# Substitutions in a minibinder against a DUF4313 domain-containing protein

The target was a DUF4313 domain-containing protein.

Target sequence: MALLEVKTSYATYTDCTLRVGQYQMDGSIAVEIFSRREGPVARITVCLCDSALAENEAYVDTNNCPWVVDFLEAKGLAKSTGRTKRSGYCVYPSMKFDREKMAEFEGGC

Starting binder, the first template: MDKELKKYFRELKKGLKKNPDSKSMRKAIEVGEEIEKEGKIVPSKKLLREAKEYIEEIIEYLNNIDDPDLDFMFAFVRFRAYLKAKIKQ

The predicted pose of the binder on its target:
Amino acid sequence: MALLEVKTSYATYTDCTLRVGQYQMDGSIAVEIFSRREGPVARITVCLCDSALAENEAYVDTNNCPWVVDFLEAKGLAKSTGRTKRSGYCVYPSMKFDREKMAEFEGGC
Amino acid sequence: MDKELKKYFRELKKGLKKNPDSKSMRKAIEVGEEIEKEGKIVPSKKLLREAKEYIEEIIEYLNNIDDPDLDFMFAFVRFRAYLKAKIKQ
């Protein structure tokens, strides 16, 4: 299991792993980042109740995590699809996640 | 108190409404009131650390219950990160 370096708006974490779940409302993946030393860091996906998403496609939370698209692309974890969805005053892009690459960073503990 | 810190304390007050028996949320709000009374451009690090300790308790609780409100928990996680940055300054 490899560790991720994650630069957020406030801090850099060098010891992160991923947890991958699923939103019950639309079945899309829910991706969370944890630091081994500090615990939860971010949930980088949002559920917008869109049943038309493809397998391994999810909207990412650019509102709370403005760093997230660049991070995912730089690490090879996801690619932008070109699709967006508005929710309230925010517009969220969707990304297609590479589950094999993500598995390299998925930790149990 | 700056706009970002006020935003986080508003989220904390919403959390207390959902969890009116939460001592950690109530105490964190009291620290926020002390920061406001202090009136400094840069809040004292003692008060920032005290707030951060209560936020850590809230995150720990939410991270260990069944089916937590994850949007809510991660708002506190962001607050913790902000407090850590302010303390470092």
């Amino acid at each position: 299991m490899a560790l991720l370096e994650v630069k957020t708006s406030y801090a850099t974490y060098t010891d992160c792993t991923l947890r991958v779940g699923q939103y019950q409302m639309d079945g899309s993946i829910a991706v969370e980042i944890f630091s081994r030393r500090e615990g939860p860091v971010a949930r980088i996906t949002v559920c917008l109740c869109d049943s038309a998403l493809a397998e391994n496609e999810a909207y990412v939370d650019t509102n709370n995590c403005p760093w997230v698209v660049d991070f995912l692309e730089a690490k090879g974890l996801a690619k932008s699809t070109g699709r967006t969805k508005r929710s309230g005053y925010c517009v969220y892009p969707s990304m297609k996640f590479d589950r094999e690459k993500m598995a390299e960073f998925e930790g149990g503990c | 108190m700056d706009k970002e810190l006020k935003k986080y304390f508003r989220e904390l007050k919403k959390g207390l409404k959902k969890n009116p028996d939460s001592k950690s949320m109530r105490k964190a709000i009291e620290v926020g009131e002390e920061i406001e009374k202090e009136g400094k451009i840069v809040p004292s690090k003692k008060l920032l650390r005290e707030a951060k300790e209560y936020i850590e308790e809230i995150i720990e609780y939410l991270n260990n219950i069944d089916d937590p409100d994850l949007d809510f928990m991660f708002a506190f996680v962001r607050f913790r990160a902000y407090l850590k940055a302010k303390i470092k300054q």

None of these binders was made or assayed; all structures and binding effects are predictions.

1. The first mutant, L70M/R78K, altered two residues on binder helix 4: Leu70, which lay against target Arg43, and Arg78, which touched target Asn64. It was less likely to bind, by the model, and the template was kept. No reliable complex was predicted. Both substitutions preserved the general chemistry, so side-chain shape may have mattered at either site.

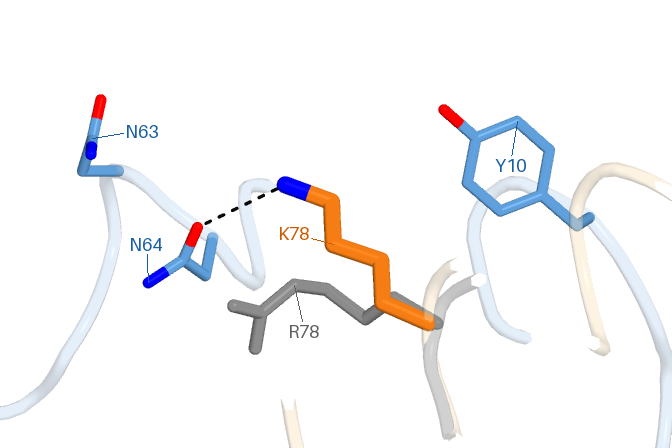
R78K near target Tyr10, Asn63 and Asn64, with the old side chain gray, the new one orange and target residues blue. Each close-up shows one of several predicted models, with close polar atoms joined by dashes; a bond that most other predictions lack is treated as absent in the text.

2. In F74V/V77L, both substitutions again fell on helix 4. Binder Phe74 had spanned target Glu32, Pro40, Val41, Ala42 and Arg43, while binder Val77 met Pro40 and Val41. This mutant was expected to be a much weaker binder and could not be placed with confidence. Valine probably covered too little of the ring's footprint, although crowding by leucine may also have contributed.

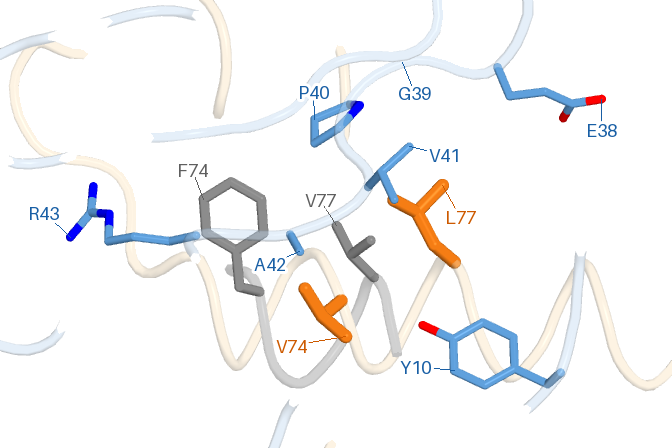
F74V/V77L beside target Tyr10 and the stretch from Glu38 to Arg43.

3. K84H replaced the helix 4 lysine that formed a salt bridge with target Glu38. The model made binding less likely and left the new contacts uncertain. Histidine is shorter and mostly uncharged at neutral pH, so it was presumably a poorer partner for the carboxylate.

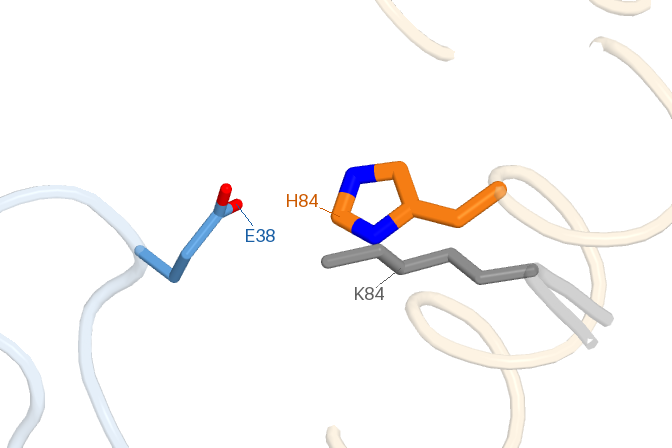
K84H beside target Glu38.

4. F74E changed only the binder ring that lay across target Glu32 and Pro40 through Arg43. A much weaker binder was expected, and no dependable arrangement emerged. Glutamate would bring a charge onto a partly nonpolar surface near the acidic Glu32, a likely penalty on top of the lost packing.

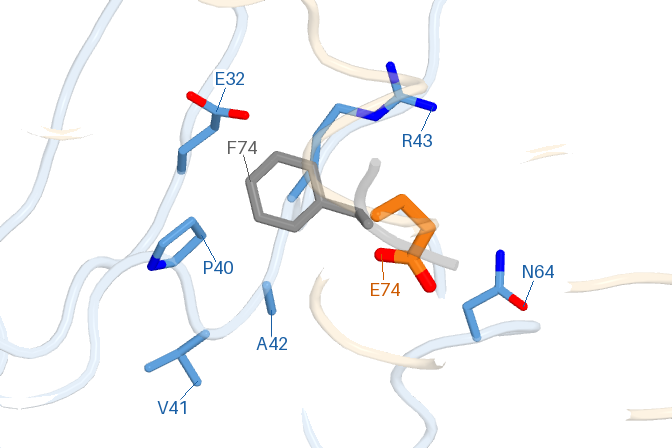
F74E with target Glu32, Pro40 through Arg43, and Asn64.

5. F74I/K84E exchanged the same ring for a branched side chain and reversed the binder charge paired with target Glu38. By the model, this mutant was far less likely to bind. Its position on the target was unresolved; reduced packing and repulsion from Glu38 were both plausible, but could not be separated.

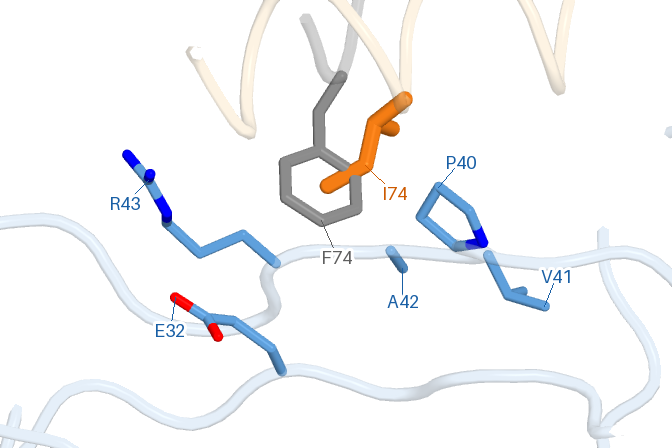
F74I with target Glu32 and Pro40 through Arg43.

6. V77R put arginine where binder Val77 had rested on target Pro40 and Val41. The expected result was a far weaker binder, with no trustworthy bound structure. This close, nonpolar contact probably had no room for a long, charged side chain.

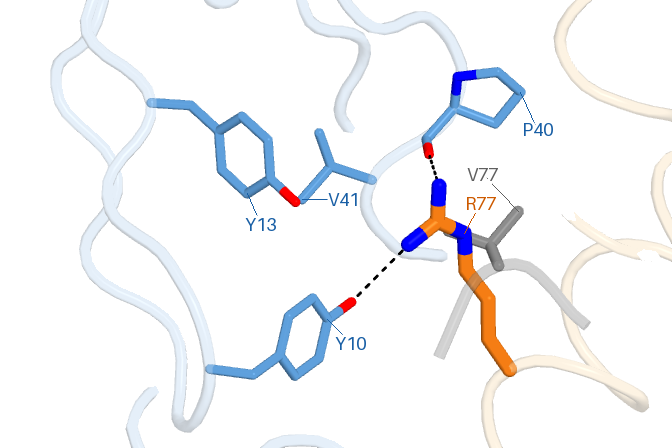
V77R among target Tyr10, Tyr13, Pro40 and Val41.

7. R78N shortened the binder side chain that touched Asn64 in a target loop. Binding became less likely, by the model, and the new contacts could not be assigned. Asparagine may have lacked the reach of arginine, and, like the lysine in mutant 1, it lacked the flat guanidinium group.

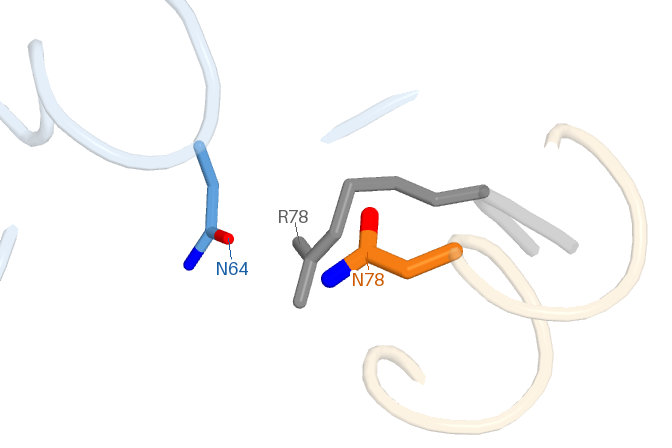
R78N beside target Asn64.

8. L70F/Y82Q altered opposite ends of the contact face of helix 4, where Leu70 met target Arg43 and Tyr82 lay against target Tyr10. The model judged the mutant much less likely to bind and gave no convincing complex. Added bulk at position 70, loss of the ring at 82, or both could have been responsible.

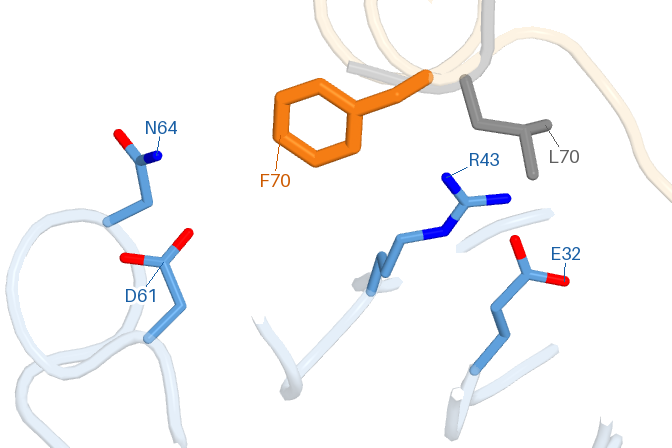
L70F near target Glu32, Arg43, Asp61 and Asn64.

9. R80K replaced a helix 4 arginine that hydrogen-bonded to the backbone of target Glu38 and Pro40. The mutant was about as likely to bind as the template, by the model, and was not adopted. Lysine only grazed Glu38, suggesting that those hydrogen bonds were dispensable, at least while a positive charge remained.

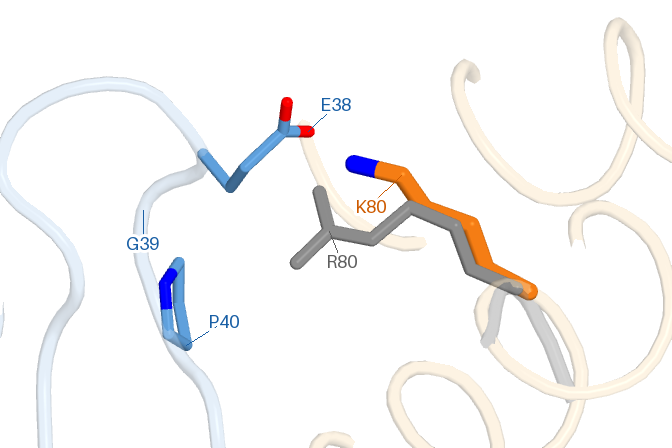
R80K beside target Glu38, Gly39 and Pro40.

10. Y8F removed the hydroxyl from Tyr8 on binder helix 1, a residue that hydrogen-bonded to target Tyr10. This mutant was expected to be a stronger binder and became the template. Phe8 packed against Tyr10, so the site seemed to suit a ring without a polar group that must shed water on binding.

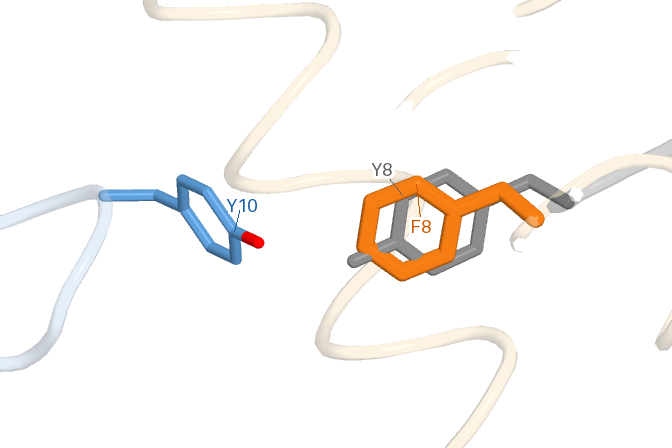
Y8F beside target Tyr10.

11. E4L, one turn away on helix 1, replaced a glutamate that also hydrogen-bonded to target Tyr10. Compared with the new template, it was far less likely to bind, by the model, and had no reliable placement. Leucine's side chain cannot hydrogen-bond, which suggested that this polar contact mattered.

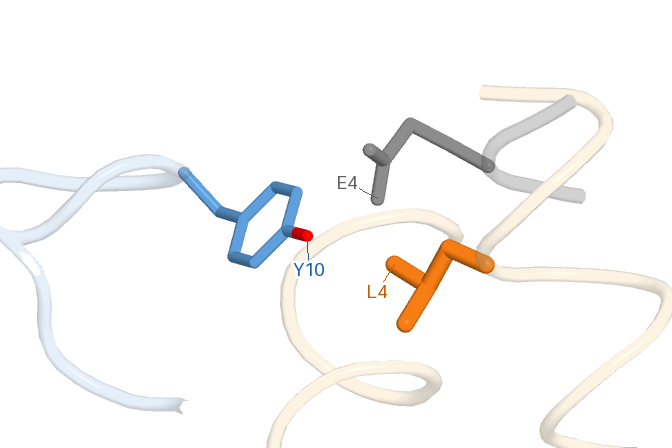
E4L beside target Tyr10.

12. I41E/K52L changed Ile41 in a binder loop and Lys52 on helix 3, neither in consistent contact with the target. A stronger binder was expected, and both substitutions joined Y8F in the template. The new residues made no lasting target contacts either, although binder Glu4 now also packed against target Tyr10. The contacts did not clearly explain the gain; an indirect effect on the binder's fold was possible.

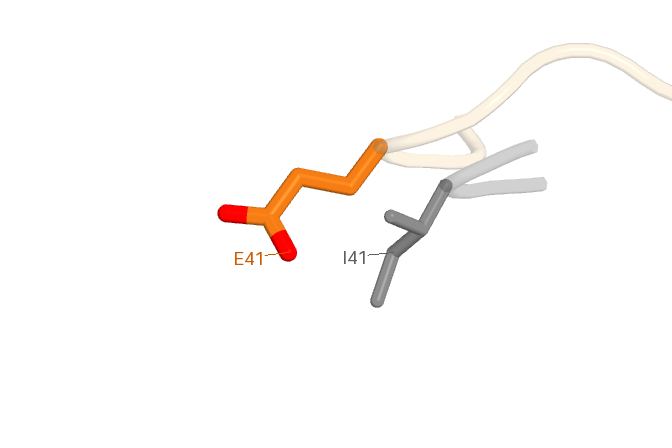
I41E, with no target residue near enough to be drawn.

13. V77A trimmed the helix 4 valine that sat on target Pro40 and Val41. By the model, the mutant was far more likely to bind, and it became the template. Ala77 kept both contacts, while binder Met73 and Phe74 now reached target Phe34 and binder Ile59 regained its starting contact with target Pro40. The smaller residue probably let the helix settle closer, consistent with the poor showing of arginine here.

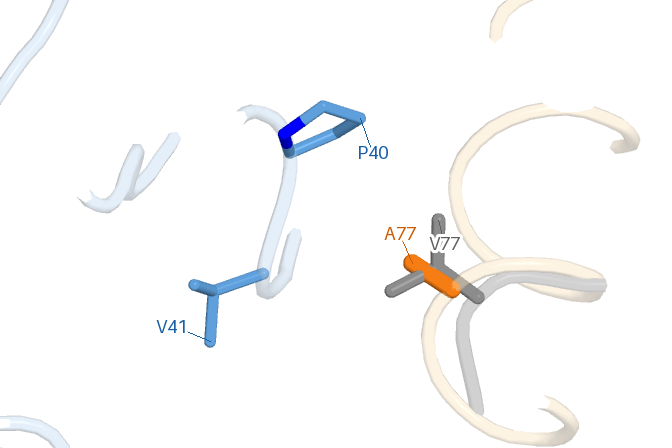
V77A against target Pro40 and Val41.

14. F74S removed the binder ring that by now covered target Glu32, Phe34 and Pro40 through Arg43. The mutant was expected to be a weaker binder and was set aside. Ser74 hydrogen-bonded to the Arg43 backbone and binder Leu70 picked up target Glu32, but binder Met73 lost target Phe34. The new contacts apparently did not make up for the ring's broad packing.

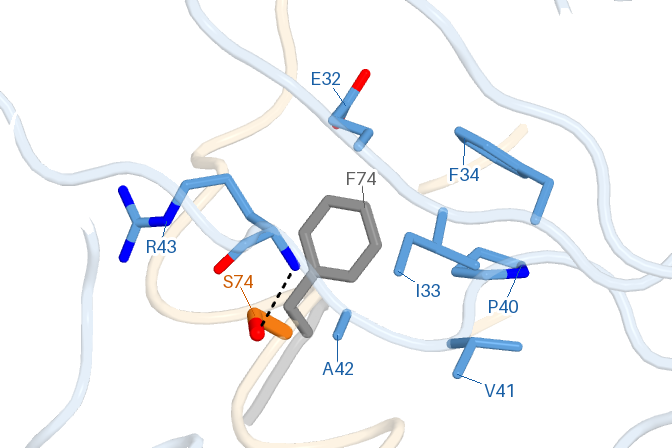
F74S with target Glu32 through Phe34 and Pro40 through Arg43.

15. D71N/R80M neutralized two charges on helix 4. Asp71 had formed a salt bridge with target Arg43; Arg80, in this template, added packing and a salt bridge with target Glu38 to its backbone hydrogen bonds. The model found binding less likely, so the template stayed. Asn71 still hydrogen-bonded to Arg43, but Met80 scarcely reached Glu38, and binder Ala77 lost target Val41. Losing either ion pair could have accounted for the decline.

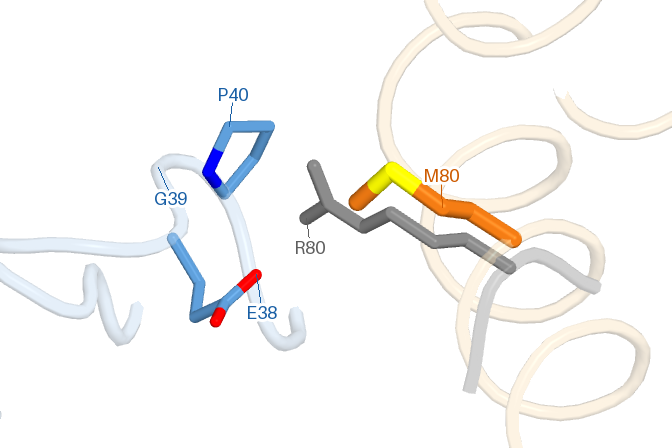
R80M beside target Glu38, Gly39 and Pro40.

16. F8R placed arginine on helix 1, where phenylalanine had packed against target Tyr10. Expected to be a much weaker binder, this mutant was not kept. Arg8 found no stable partner on the target. Binder Glu36 gained a hydrogen bond to Tyr10, but binder Glu4 lost its own, and binder Arg80 lost its salt bridge with target Glu38. The ring had probably helped position the binder around Tyr10.

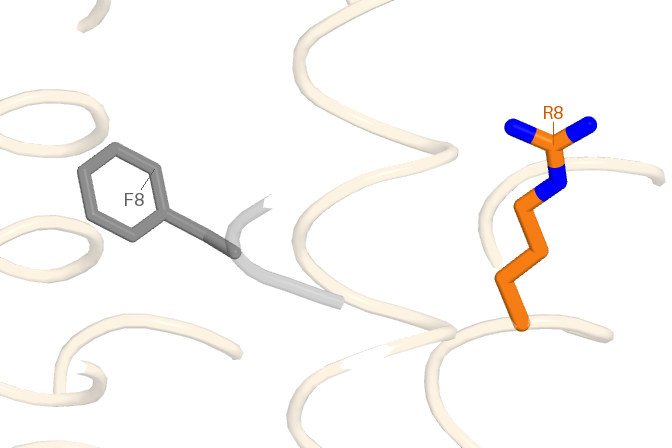
F8R, with the old binder laid onto the new pose and no target residue near enough to be drawn.

17. Y82I replaced the helix 4 tyrosine that lay against target Tyr10. Binding was far less likely, by the model, and the template was retained. Ile82 still touched Tyr10, so the contacts alone did not explain the size of the drop. A flat aromatic face may have fitted better than a branched side chain.

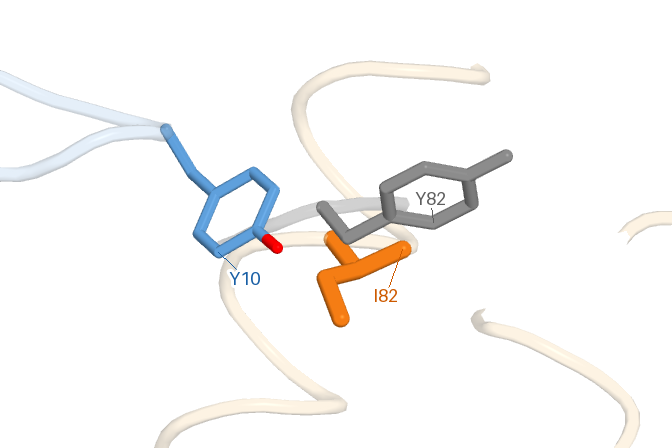
Y82I beside target Tyr10.

The best design was mutant 13, which carried Y8F/I41E/K52L/V77A and was expected to be a much stronger binder than the starting sequence, with a confidently predicted interface.

Final sequence: MDKELKKFFRELKKGLKKNPDSKSMRKAIEVGEEIEKEGKEVPSKKLLREALEYIEEIIEYLNNIDDPDLDFMFAFARFRAYLKAKIKQ

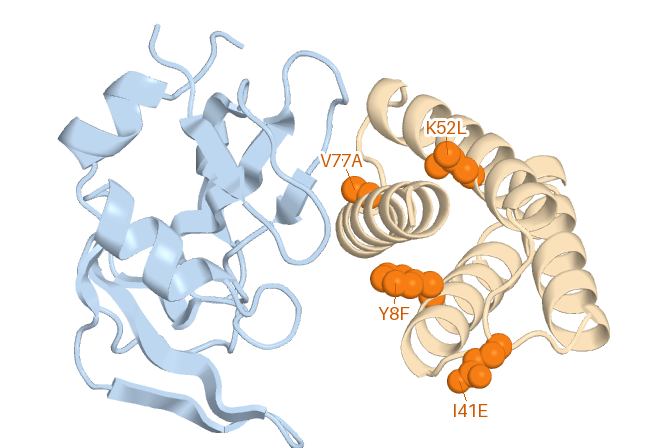
The final complex, with the target pale blue, the binder pale orange and the side chains changed by Y8F/I41E/K52L/V77A as orange spheres.

The predictions favored a binder that laid helix 4 across the target's Pro40 and the neighboring strands, with a large ring at position 74 and a small side chain at 77. Phenylalanine and alanine served best there, supported by binder Met73, Ile59 and Asn63. Around target Tyr10, they favored binder Phe8, Tyr82 and a hydrogen-bonding Glu4, with Ala81 packed alongside. They also favored keeping the polar pairs: binder Asp71 with target Arg43, binder Arg78 with target Asn64, and positive charges at binder positions 80 and 84 near target Glu38. I41E and K52L were favored together, but neither was assessed alone.

The substitutions to avoid, by the same predictions, were a small or acidic residue at binder position 74, a long charged one at 77, loss of the ring at 8 or 82, a nonpolar replacement for Glu4, and removal of the charges that complemented the target.